# Substitutions in a minibinder against a gammaproteobacterial NYN domain protein

The surface covered by the binder combined nonpolar side chains on strands with polar and charged residues on nearby loops and helices. It belonged to an NYN domain-containing protein from Gammaproteobacteria, and the binder was a 75-residue minibinder.

Target sequence, possibly a single domain: MTNKRQKIIVYIDGFNLHYGINGLNQFYKWLDLQILAKSFAQDGDAIISVKYFTSKLNGSSDSVYRQSIYLDALSRHCNIKPIAGNFVRARKCKHCDGKNNEEKQTDVNIACEMMQDLYESNFDIAYLVSGDSDLVAPVRKIVNMNKIIIVAFPPNRKSKELIEVASSYFDIKESRLKKCQLPDEIATKRNPLKRPEKWQKQNKGDI

Starting binder: GLVAVHRRLAAKGLSDIDNDDADELIAELAKSPNPWMQYVAKMLQSAKTDPGRRIRIQRGLNLAGFLLRKEAAAQ

Computed backbone of the complex, before any changes:
Amino acid sequence: MTNKRQKIIVYIDGFNLHYGINGLNQFYKWLDLQILAKSFAQDGDAIISVKYFTSKLNGSSDSVYRQSIYLDALSRHCNIKPIAGNFVRARKCKHCDGKNNEEKQTDVNIACEMMQDLYESNFDIAYLVSGDSDLVAPVRKIVNMNKIIIVAFPPNRKSKELIEVASSYFDIKESRLKKCQLPDEIATKRNPLKRPEKWQKQNKGDI
Amino acid sequence: GLVAVHRRLAAKGLSDIDNDDADELIAELAKSPNPWMQYVAKMLQSAKTDPGRRIRIQRGLNLAGFLLRKEAAAQ
């Protein structure tokens, strides 16, 4: 009864996490999301799934390449398949003014996945890694259906709106990011996946 | 009681909550028949030995407050 293992699903807003880490130190972008998720749980709890939501970055080809390396590392090392907005972009008409459709699709994908898991009773506790206040509605729904949802805020991405509706919250601190790094090289059948050079250790800036 | 202890600790700064304060809250949570209060007690107990102590205490305090508000609303 009181010793029941809690089932945990972790939902990770990749865009929001990426921007939070970028404002802190790019070294921490090479993040092992299974180790991160495990660090949220109490001993004996079961992490049923870690769901990573992303879309292609708009920008230089270097940024797109680094993202592709990271997504490949998540798949190979963490056994995490990204839930990507890429299919939505391929079907979208170009009559829009070209703004961040991938960010909007990511929010919809997160909300839909959370609602499906909620109605299927797949978790006792949900963790949301995001500070995006557009996610208030699905968070409120989980609480209203008597499940626990805890928001883990990426660096500098705290949201008062999410704090007000979630069951609890905490900040993902630098010390946790430091402990949850992927190996610098990940073996493959061909060339190893390497931590991108831009994400390698640098002298800490004077701030 | 649990409400009074929680209110007093929630009013303190996180750095001012020592192990005796945490033990007091854990004891009150463990008395509750609500399994989620007992879960929070375990969360706070693990925080006493964790380098990330402040974060675990913050998470546990907030979750306890949430559970207390839900119990009050069910009356």

The binder's helix 3 lay against target Q6, Q42 and I125, while helix 4 ran along target S167 to F170. Every structure, gain, loss and neutral effect below was estimated by computation rather than measured.

## Trial 1: N62W

Binder N62, in helix 4, rested against target S168 and Y169. Tryptophan there was predicted to be neutral and was not kept. It also reached target I163, and binder Q58 gained a hydrogen bond to the Y169 backbone, without evident benefit.

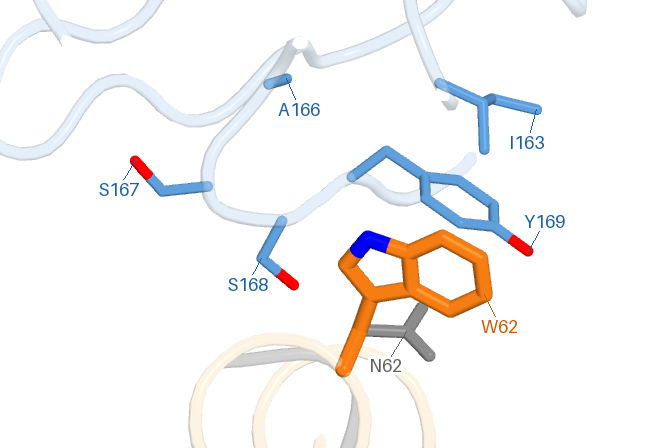
N62W, with the old side chain gray, the new one orange, and target residues including I163, S168 and Y169 blue. Each close-up shows one of several predicted models, with close polar atoms joined by dashes; the text goes by what most predictions agree on, which may be fewer bonds.

## Trial 2: Y39T

Binder Y39, in helix 3, contacted target Q6 and I125 and hydrogen-bonded to Q42 and D45. With threonine, the modelled interaction got far weaker, so tyrosine stayed. The variant could not be placed reliably; threonine was probably too short to span this patch.

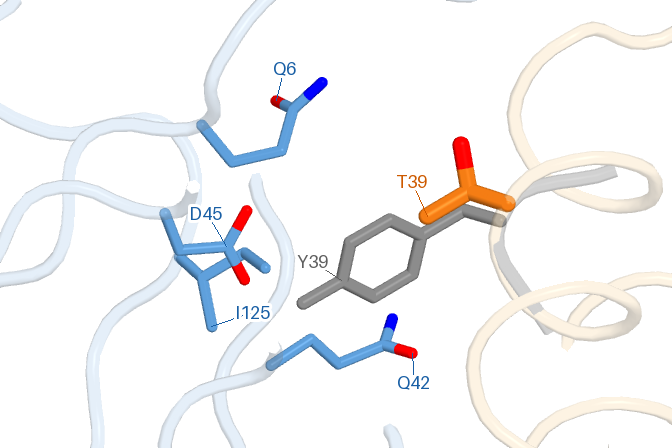
Y39T laid onto the earlier pose, near target Q6, Q42, D45 and I125.

## Trial 3: P51E, R59A and K70R

The binder's loop residue P51 grazed target K179. In helix 4, R59 touched target I150 and F170, hydrogen-bonded to the F40 backbone and sat near the like-charged R176, while binder K70 hydrogen-bonded to target V143 and N146. Together, the substitutions were predicted to be neutral and were not retained.

E51 brushed target S175, A59 kept contact with target F170 and S168, and R70 merely leaned on target N146. Gains and losses may have cancelled.

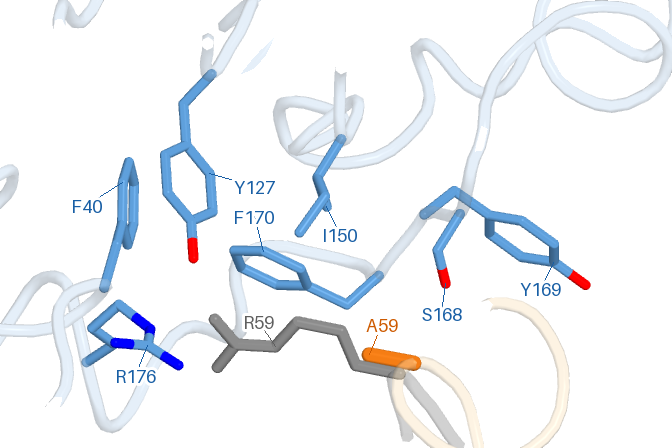
R59A beside target F40, I150, F170 and R176.

## Trial 4: L67P

Binder L67, in helix 4, made only marginal contact with target I148. Proline was predicted to be strongly deleterious and was dropped. The binder took a different pose, with no lasting contact at P67. Proline lacks a backbone amide hydrogen, so it likely distorted the helix.

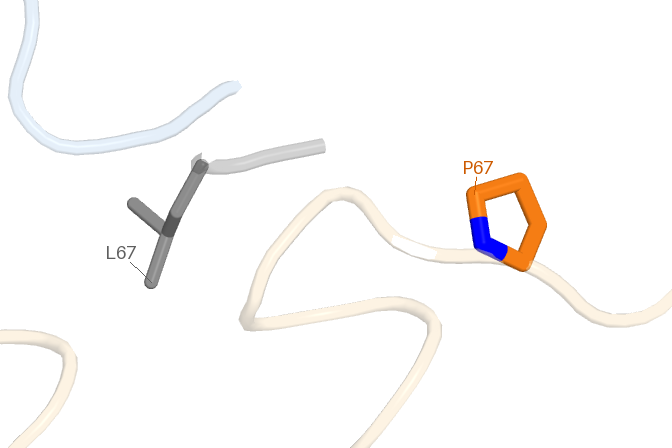
L67P, with the old binder laid onto the new pose and no target residue near enough to draw.

## Trial 5: W36L

Binder W36, in helix 3, lay against target Q6, D124, I125 and I148. Leucine made the modelled interaction much weaker, and the starting design remained in place. No dependable pose emerged, but the smaller side chain presumably could not cover the same surface as the broad indole ring.

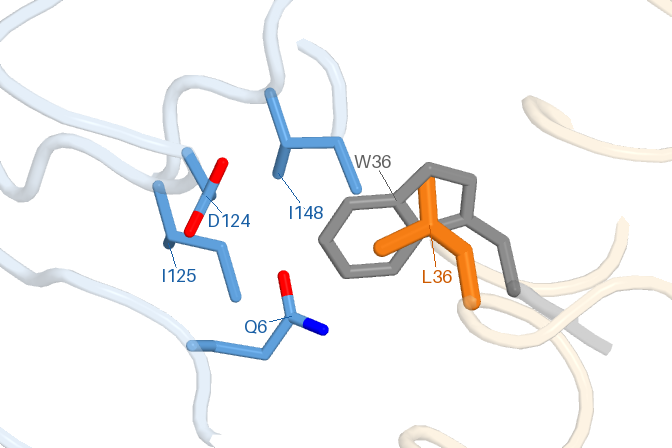
W36L among target Q6, D124, I125 and I148.

## Trial 6: I55E

Binder I55, in helix 4, touched target F170 and K173. Glutamate was predicted to be strongly beneficial, and this variant became the best design so far. E55 stayed against target K173, hydrogen-bonded to its backbone and formed a salt bridge with target R176. A carboxylate apparently suited this basic patch better than a hydrocarbon.

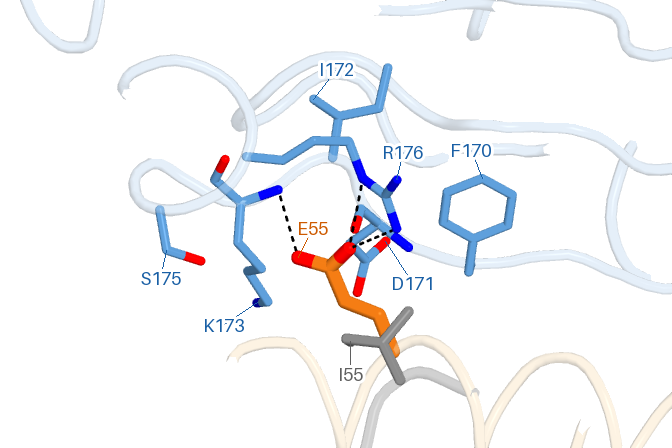
I55E near target F170, K173 and R176.

## Trial 7: Y39L

Binder Y39 combined packing against target Q6 and I125 with hydrogen bonds to Q42 and D45. Leucine was predicted to be very harmful and was discarded. Its pose was uncertain. Taken with threonine, this suggested that the site needed tyrosine's reach, ring and hydroxyl in some combination.

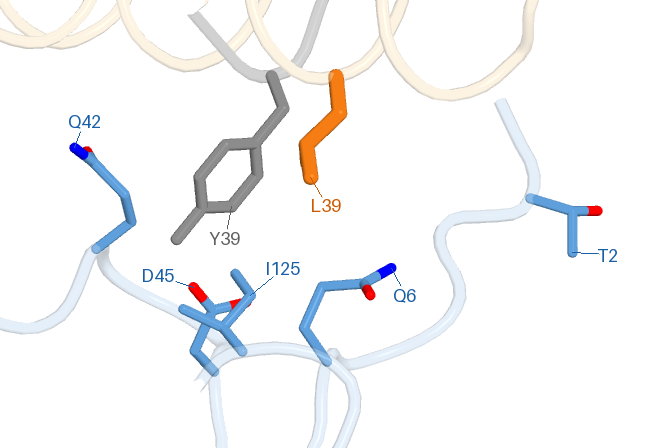
Y39L beside target Q6, Q42, D45 and I125.

## Trial 8: P35Y, W36L and F66N

In helix 3, binder P35 touched target T2, and W36 covered the patch around target I125. In helix 4, F66 met target V143 and S167. The modelled interaction got far weaker with these substitutions, and none was kept.

Y35 skimmed target M1 and Q6, L36 retained only target I148, and N66 only target S167. Lost packing was the likely cause. W36L had been deleterious alone, but the others' contributions were unresolved.

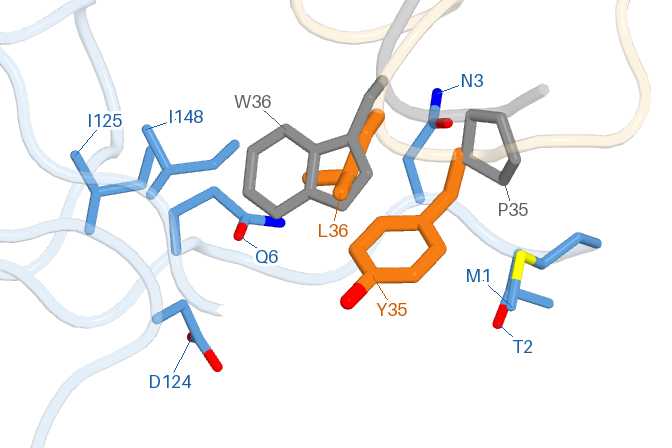
W36L and P35Y near target M1, T2, Q6, I125 and I148.

## Trial 9: S46E, G52D and R54E

Binder S46 in helix 3, G52 in the following loop and R54 in helix 4 had no persistent target contacts. The combination was predicted to be beneficial and joined I55E in the best design so far.

E46 reached target Q42 and hydrogen-bonded to the D43 backbone. D52 formed salt bridges with target R176 and K179 and a hydrogen bond with S175, while E54 remained out of contact. Binder R56 also gained a hydrogen bond to the target A41 backbone. Charge pairing plausibly helped, although no substitution was isolated.

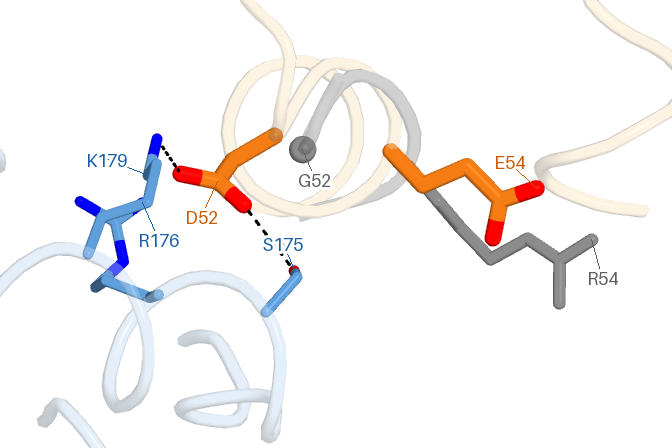
G52D and R54E with target S175, R176 and K179.

## Trial 10: D18S

Binder D18 sat in a loop without stable target contact. Serine was predicted to be harmless but offered no gain and was not adopted. It did not engage the target either, which probably explained the result.

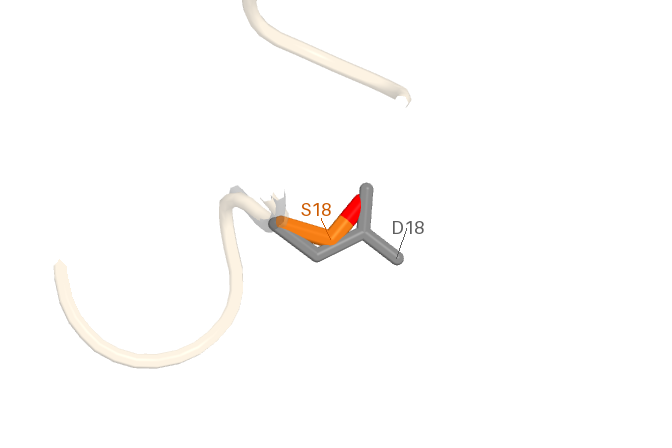
D18S, with no target residue close enough to show.

## Trial 11: Q58N

Binder Q58, in helix 4, touched target F170 and hydrogen-bonded to the D171 backbone. Asparagine left the modelled interaction about unchanged, and glutamine stayed. The shorter amide only grazed target S168 and Y169, and binder N62 and L63 lost hydrogen bonds. The contacts did not explain why this cost so little.

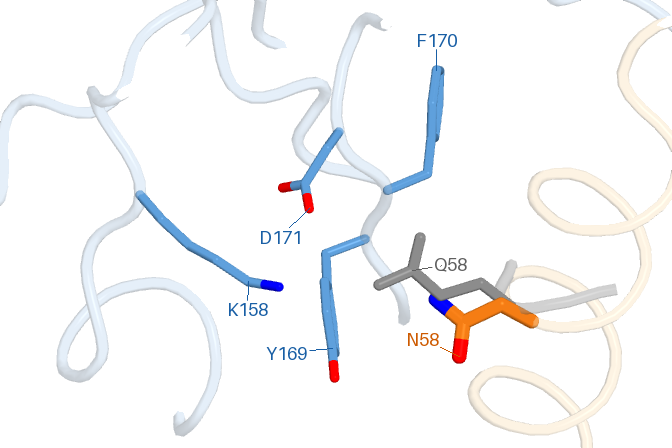
Q58N near target Y169, F170 and D171.

## Trial 12: F66Y

Binder F66 rested on target V143 and S167. The substitution was predicted to be neutral and was not carried forward. Tyrosine kept the same partners, suggesting that the ring supplied the contact and the hydroxyl added little.

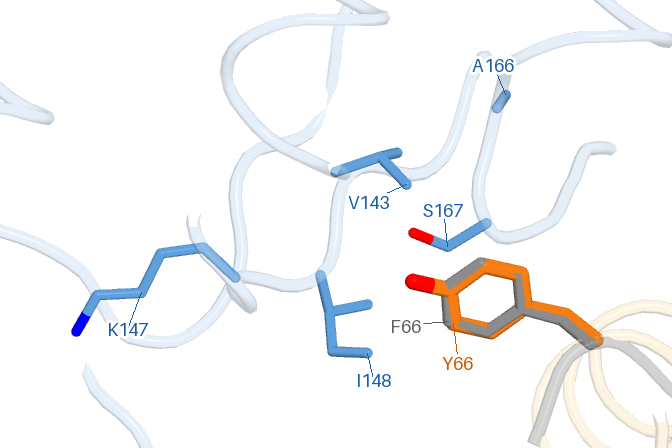
F66Y beside target V143, I148 and S167.

## Trial 13: N62I

Binder N62 lay against target S168 and Y169 and by now hydrogen-bonded to the Y169 backbone. With isoleucine, the modelled interaction held about level, so asparagine remained. Packing persisted, but that bond disappeared, as did hydrogen bonds from binder Q58 and L63. As with tryptophan, the position appeared permissive.

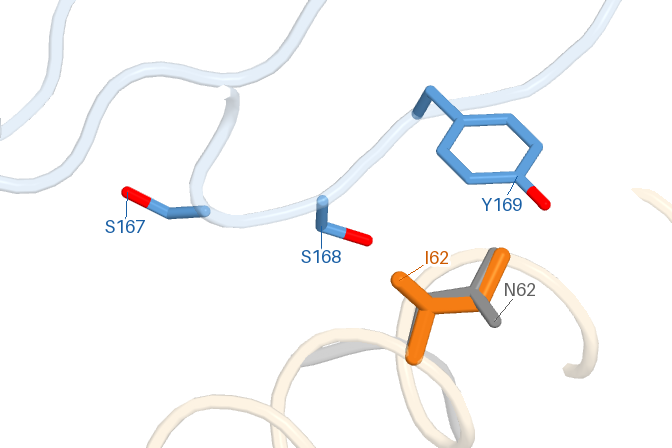
N62I against target S167, S168 and Y169.

## Trial 14: K42Q, E46D and E55L

Binder K42 and E46, in helix 3, both touched target Q42 and hydrogen-bonded to the D43 backbone. Binder E55 engaged target F170, K173 and R176. The set was predicted to be strongly deleterious and was rejected.

The new residues at binder positions 42 and 46 scarcely reached target Q42. L55 lay against target F170 and R176 without the salt bridge or backbone hydrogen bond, and binder Y39, R56 and Q58 also lost hydrogen bonds. Given trial 6, losing E55 probably contributed, though its share could not be separated.

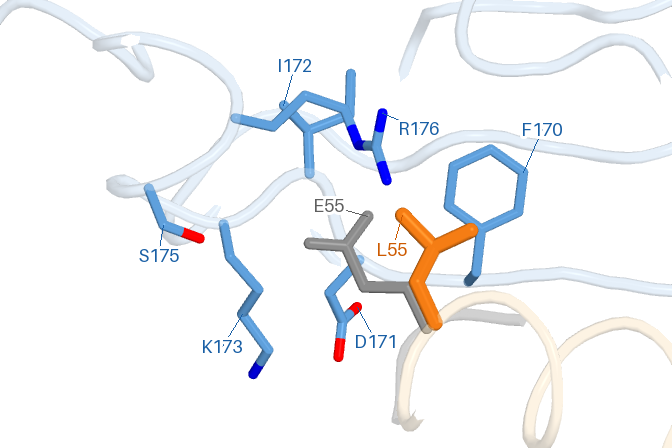
E55L near target F170, K173 and R176.

## Trial 15: R59A

Binder R59 contacted target Y127, I150 and F170 and hydrogen-bonded to Y127 and the F40 backbone, with target R176 nearby. Alanine was predicted to be helpful, giving a new best design so far.

A59 kept the contact with target F170 and the backbone hydrogen bond to S168. Binder M43 regained its hydrogen bond to target Q42, while binder D52 lost its bond to target S175. Removing a positive charge near R176 may have outweighed the lost contacts. In trial 3, the accompanying substitutions may have masked this benefit, or it may have required the acidic residues added later.

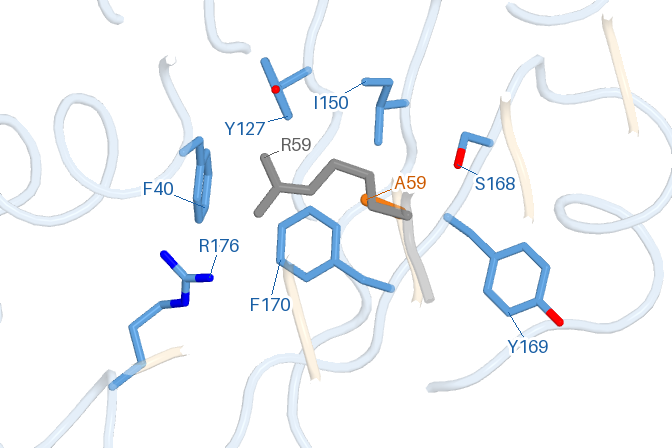
R59A with target F40, Y127, I150, F170 and R176.

## Trial 16: K42H

Binder K42 touched target Q42 and hydrogen-bonded to the D43 backbone. Histidine was predicted to be neutral, and lysine was retained. H42 only brushed target Q42, implying that the lysine's contacts mattered little.

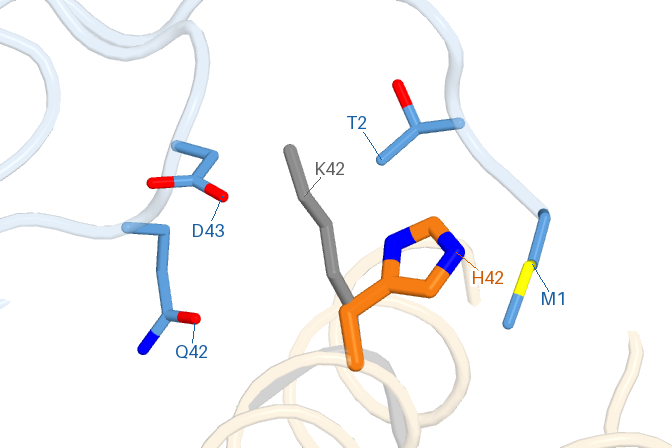
K42H near target Q42 and D43.

## The design with S46E, G52D, R54E, I55E and R59A

The best design overall came from trial 15, and its modelled interaction was far stronger than that of the starting binder, with a confidently predicted interface.

Final binder: GLVAVHRRLAAKGLSDIDNDDADELIAELAKSPNPWMQYVAKMLQEAKTDPDREERIQAGLNLAGFLLRKEAAAQ

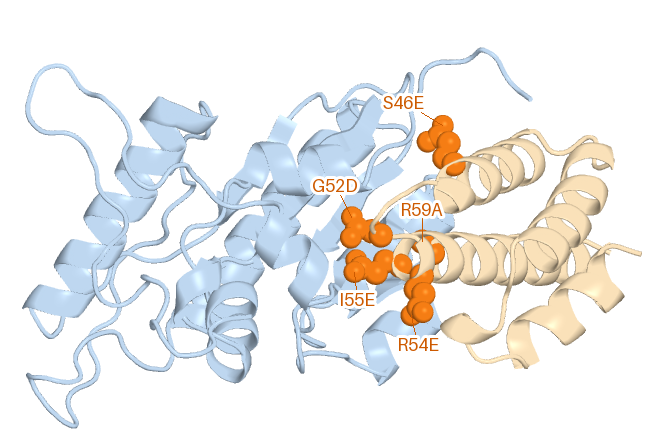
The final complex, with the target pale blue, the binder pale orange and side chains that differ from the start as orange spheres.

The predictions favored large aromatics on binder helix 3: tryptophan at 36 against target I125 and I148, and tyrosine at 39 reaching target Q42 and D45. They also favored acidic residues facing target K173, R176 and K179. Glutamate at binder position 55 had the clearest support, whereas D52, E46 and E54 were supported only as a group. In that setting, alanine was preferred to arginine at 59.

Binder position 66 accepted either phenylalanine or tyrosine, and positions 18, 42, 58 and 62 tolerated the single substitutions tried. The predictions argued against shrinking W36 or Y39, placing a nonpolar side chain at 55, keeping a positive charge at 59 beside target R176, or putting proline into helix 4 at 67.